# Binder design against a DUF2691 protein

The target is a DUF2691 domain-containing protein from Exiguobacterium.

Target sequence: MKNRNYSVFIRQLSYDKVERGDSMSLRGVSFEIPNESGRILIDILSAIELKAYDWFLRNFDFPIQTMDGELYDSLEEFSVDQNVTGRELAKWLRGPSNYLIFAELFAFQSGQTEEVGMTYEWFQESNCHIAILIYDCTYVDIYCKEQHVSEAFYENAVKRGYTRIEWVTDDNDPRTRLSV

Starting minibinder sequence: MTEEEEIRADTKYKLRMKKKYLKKTQTQLNDIKDSNSKKDIEQKKLYKFLIKVAKRRIKKAEAQL

All structures and effects here come from computing and comparing models of the complex, not from measurement.

(1) Q: Binder residue F49, in helix 2, rests against the target's L71. How would the replacement F49L change the interaction? A: It is predicted to weaken it, so the starting design remains the baseline. The variant cannot be placed reliably on the target, which leaves no contacts to explain the loss.

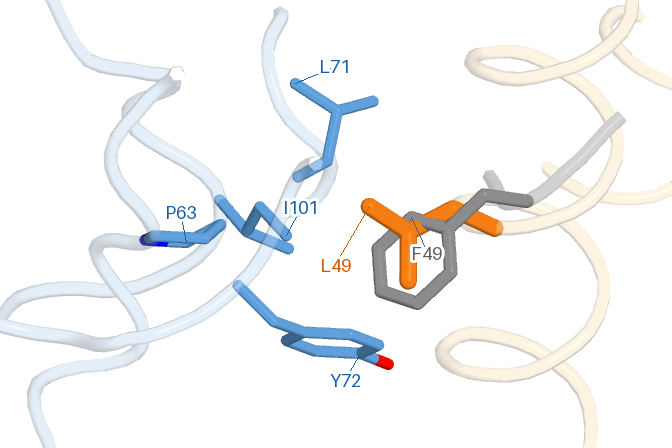
F49L beside target P63, L71, Y72 and I101, with the old side chain gray, the new one orange and target residues blue. The close-ups each come from a single predicted structure, whose polar contacts are dashed; a bond that most other predictions lack is treated as absent in the text.

(2) Q: L46, in binder helix 2, lies against target L71 and Y99. What does L46Y do to affinity? A: It lowers predicted affinity sharply, and the baseline stays. No dependable pose emerges, so it is only a guess that tyrosine is too bulky here.

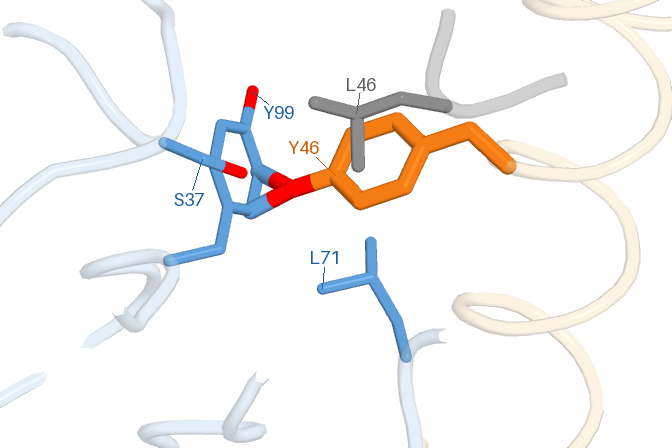
L46Y with target S37, L71 and Y99.

(3) Q: I7, in binder helix 1, touches target R177. Is I7T a neutral change? A: No, it is predicted to be detrimental and is dropped. The variant's placement is uncertain, though a smaller, polar threonine may cover the hydrocarbon part of the arginine less well.

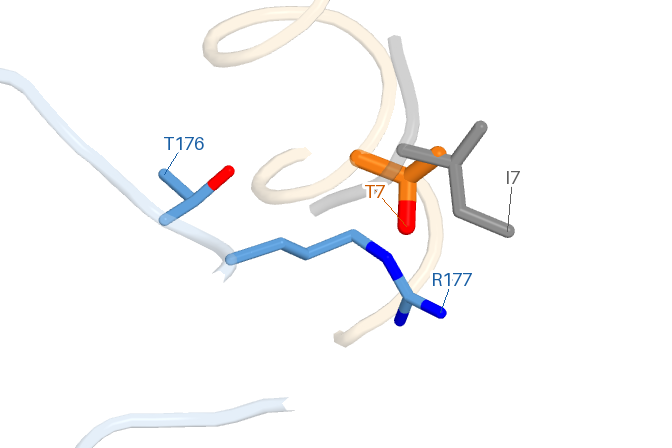
I7T overlaid on the earlier design's pose, near target T176 and R177.

(4) Q: E42, in binder helix 2, only grazes target M67 and D68. Before E42I goes on an order sheet, does it hurt binding? A: No, it is predicted to help, and it joins the baseline. I42 settles against D68, while binder E6 gains a salt bridge to target R177 and binder A9 meets target T176. Removing a negative charge beside the acidic D68 probably relieves repulsion.

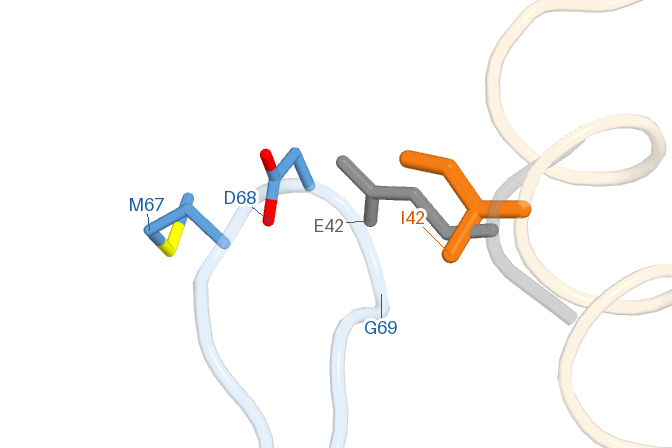
E42I with target M67, D68 and G69.

(5) Q: Binder F49 still leans on target L71. How would F49M change the interaction? A: It would strengthen it, by prediction, and is carried forward. M49 reaches both L71 and Y99 as the pose shifts. Binder Q43 gains a hydrogen bond to the target's N35 backbone, and binder Y21 and L46 reach target Y135 and E36 respectively, though binder E6 loses its salt bridge. Methionine's long, flexible chain may fit where a rigid ring or branched leucine fits less well.

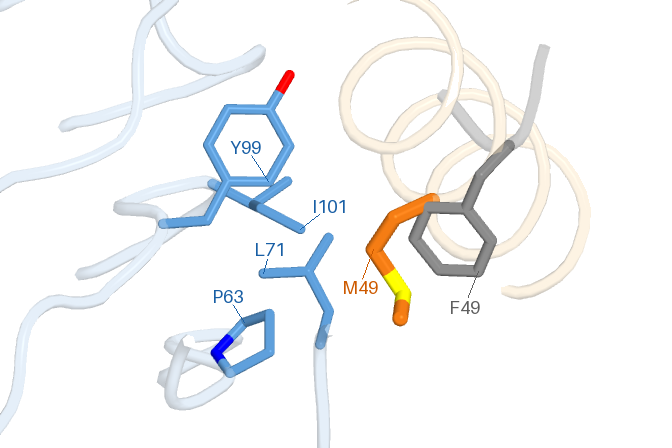
F49M with target P63, L71, Y99 and I101.

(6) Q: L50, in binder helix 2, sits against target Y99, D136 and C137. What does L50Q do to affinity? A: It raises predicted affinity and enters the baseline. Q50 stays against Y99 and C137 while adding hydrogen bonds to target N35, Y99 and the D136 backbone. The amide probably satisfies polar groups that leucine could only cover.

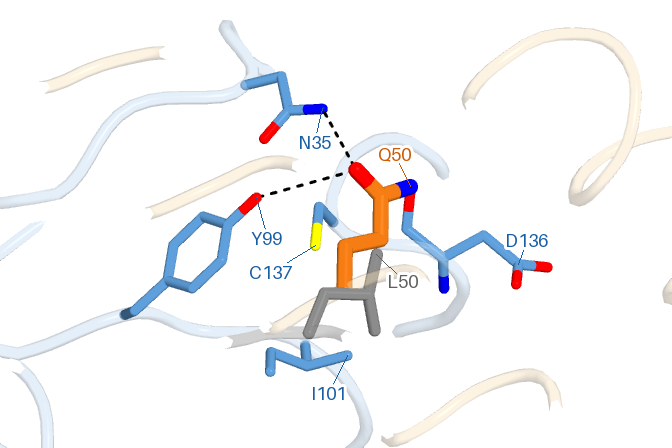
L50Q with target N35, Y99, I101, D136 and C137.

(7) Q: R57, in binder helix 2, forms a salt bridge with target D61, hydrogen-bonds to N59 and the V180 backbone, and lies against F102. Is R57E neutral for binding? A: No, it is predicted to be highly detrimental, so R57 stays. The pose shifts, E57 keeps only the F102 contact, and binder L46 loses touch with target S37 and L71. The likely cause is that glutamate can neither pair with D61 nor donate arginine's hydrogen bonds.

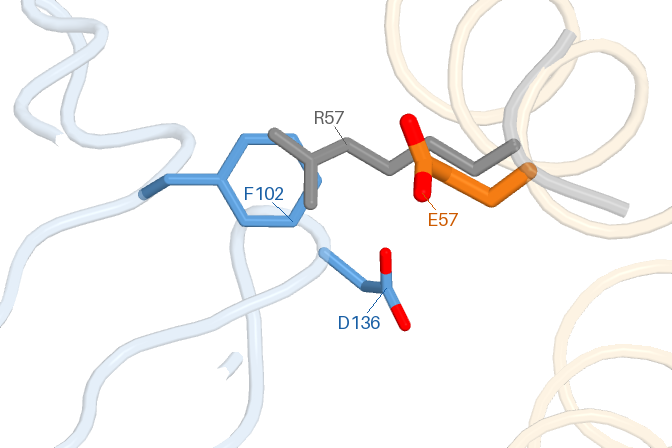
R57E near target F102 and D136, with the old binder overlaid on the new pose.

(8) Q: Y21, in binder helix 1, contacts target Y135, D136 and Y139. Would binding suffer in a design ordered with Y21I? A: No, the prediction is essentially neutral, and the baseline is unchanged. I21 touches only D136, and binder Q50 loses its hydrogen bond to that residue's backbone. The ring's wider contacts seem to contribute little.

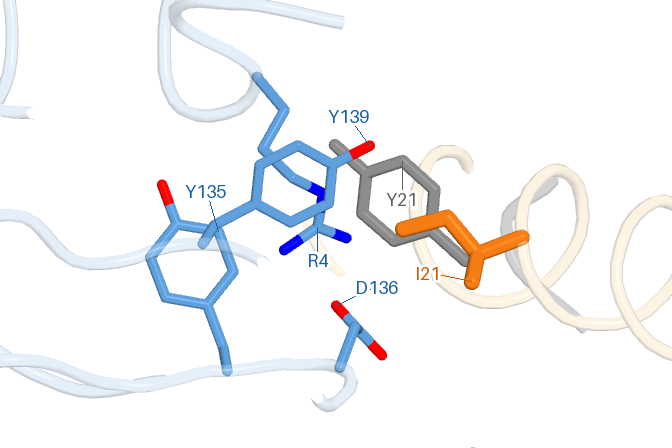
Y21I with target R4, Y135, D136 and Y139.

(9) Q: Binder L46 now nestles among target E36, S37, L71 and Y99, and its backbone hydrogen-bonds to Y99. How would L46Q change the interaction? A: It is expected to weaken it greatly and is not kept. Q46 still touches L71 and Y99 and hydrogen-bonds to S37, but binder Q43 and Q50 lose their bonds to the target backbone at N35 and D136. A polar amide may be a poor substitute for leucine's snug hydrophobic fit.

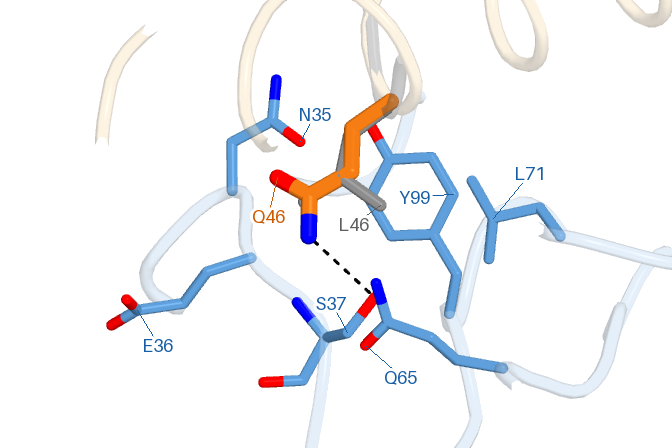
L46Q with target N35, E36, S37, Q65, L71 and Y99.

(10) Q: Y13, in binder helix 1, has no consistent contact with the target in this baseline. What does Y13F do to affinity? A: Nothing meaningful; predicted affinity holds steady and the baseline stands. F13 finds no lasting partner either, which suggests that the hydroxyl is dispensable in this pose.

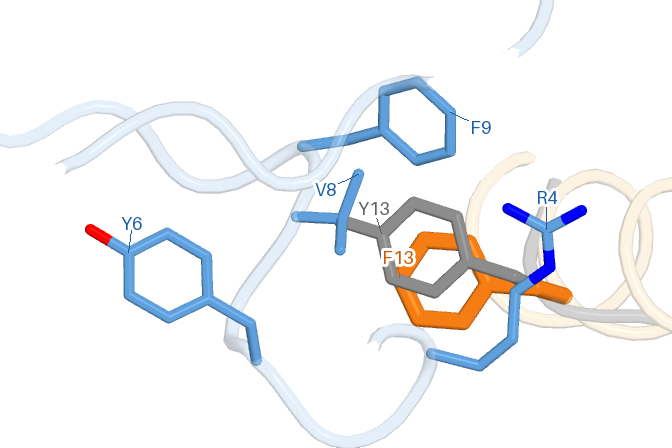
Y13F with target R4, Y6, V8 and F9.

(11) Q: Binder L46 touches target E36 and S37 as well as the L71 and Y99 it met in round 2. Is L46Y neutral on this baseline? A: No, it is again predicted to be very detrimental, and leucine stays. Y46 keeps those neighbors and hydrogen-bonds to target S37 and Q65, yet binder Q43 and Q50 lose their bonds to the target backbone. The larger ring may gain its own contacts at the expense of the surrounding fit.

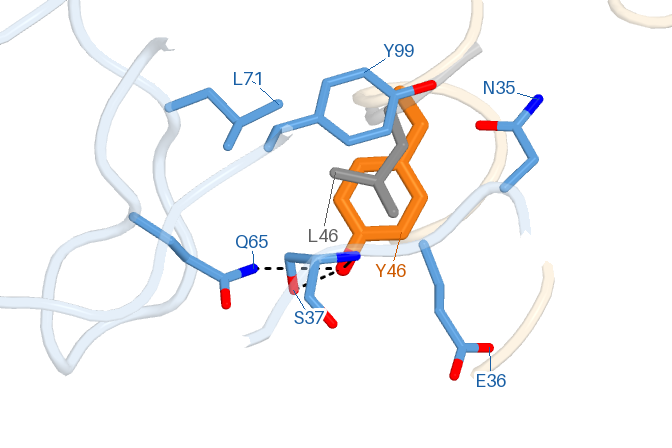
L46Y with target N35, E36, S37, Q65, L71 and Y99.

(12) Q: L46I puts an isomer of the binder's leucine among target E36, S37, L71 and Y99. Before it is ordered, does it hurt binding? A: Yes, modelled binding suffers badly, and the replacement is discarded. I46 touches only Y99, and the same Q43 and Q50 bonds disappear. Isoleucine is similarly hydrophobic but branches closer to the backbone, so shape appears to matter here.

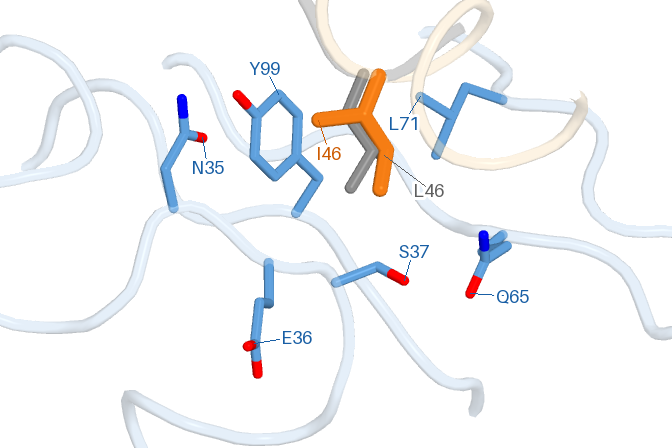
L46I with target N35, E36, S37, Q65, L71 and Y99.

(13) Q: Binder Y21 lies along target Y135, D136 and Y139. How would Y21K change the interaction? A: By prediction it likely wouldn't, so tyrosine remains. K21 touches D136 and hydrogen-bonds to target T138. As with isoleucine, losing contact with the target's tyrosines seems to cost little, and a positive charge near D136 brings no evident gain.

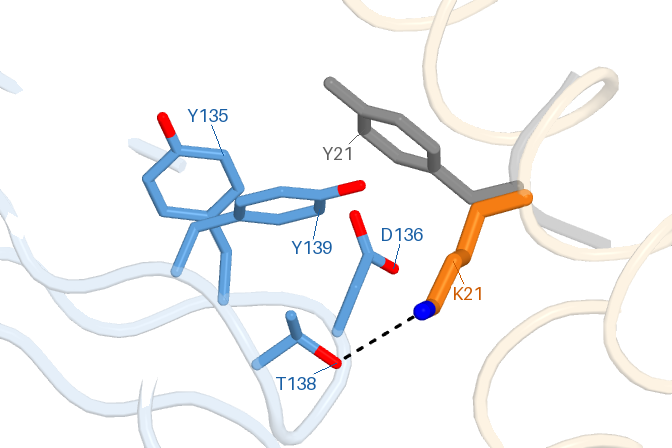
Y21K with target Y135, D136, T138 and Y139.

(14) Q: D10, in binder helix 1, rests against target R177. What does D10T do to affinity? A: Computed affinity stays about level, and the baseline holds. T10 keeps the R177 contact, and binder E6 gains a hydrogen bond to target T176. Aspartate's charge apparently matters little, despite the neighboring arginine.

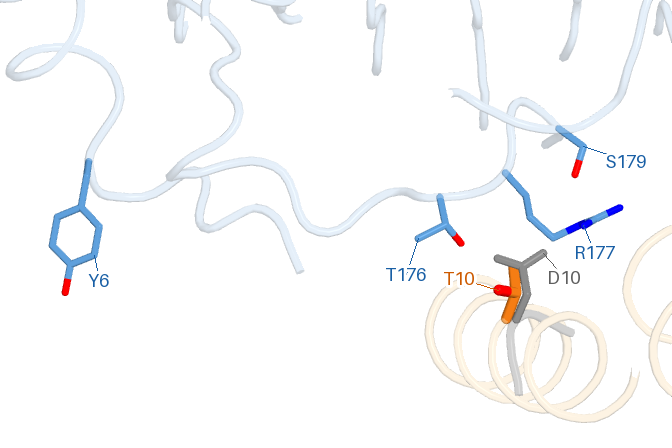
D10T with target Y6, T176, R177 and S179.

(15) Q: Is D10F, which puts a large ring where the binder's aspartate meets target R177, a neutral change? A: Yes, it is predicted to be neutral and is not adopted. F10 also lies against R177, while binder E6 gains a salt bridge to R177 and a hydrogen bond to target T176. These additions bring no clear benefit, suggesting a tolerant part of the interface.

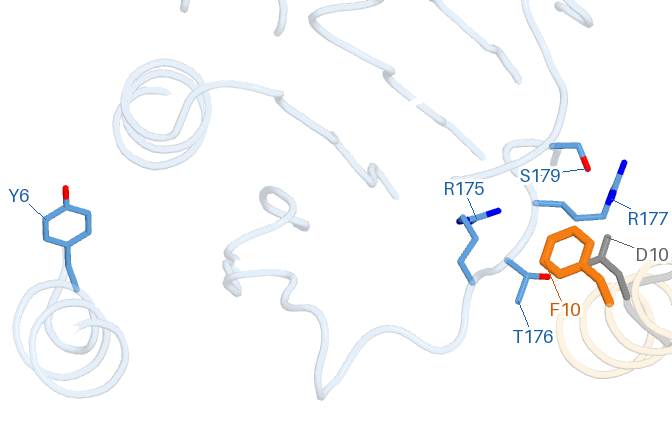
D10F with target Y6, R175, T176, R177 and S179.

The best design is E42I+F49M+L50Q, which has a confidently modelled interface and is predicted to bind far better than the start.

Final sequence: MTEEEEIRADTKYKLRMKKKYLKKTQTQLNDIKDSNSKKDIIQKKLYKMQIKVAKRRIKKAEAQL

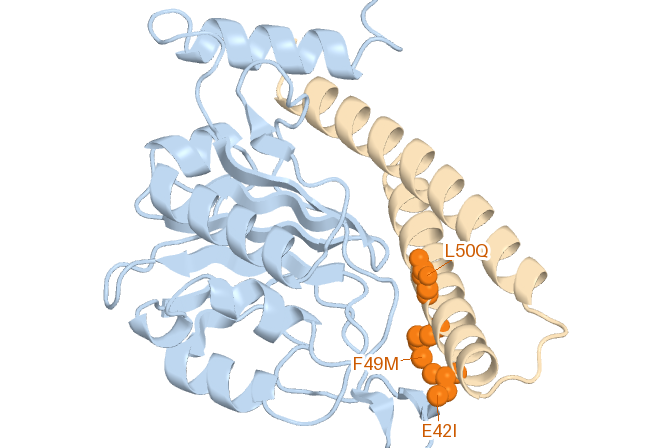
The final complex, with the target pale blue, the binder pale orange and the side chains of E42I+F49M+L50Q as orange spheres.

Q: What does this target want from a binder? A: The predictions favor an interface carried mainly by helix 2. They favor leucine at binder position 46, fitted among target E36, S37, L71 and Y99, and arginine at 57, engaging target N59, D61 and V180. They also prefer uncharged isoleucine at 42 beside target D68, flexible methionine at 49 against target L71 and Y99, and glutamine at 50 to hydrogen-bond with target N35, Y99 and D136. Binder K45 and R56 form salt bridges with target E70 and D61 respectively, and binder V53 covers target I101 and F102, though no round tests these positions.

In helix 1, positions 10, 13 and 21 tolerate the replacements tried, while isoleucine is favored over threonine at 7. The predictions argue against leucine at 49, and most strongly against reversing the charge at 57 or putting a polar, bulkier or differently branched side chain at 46, even one that adds hydrogen bonds of its own.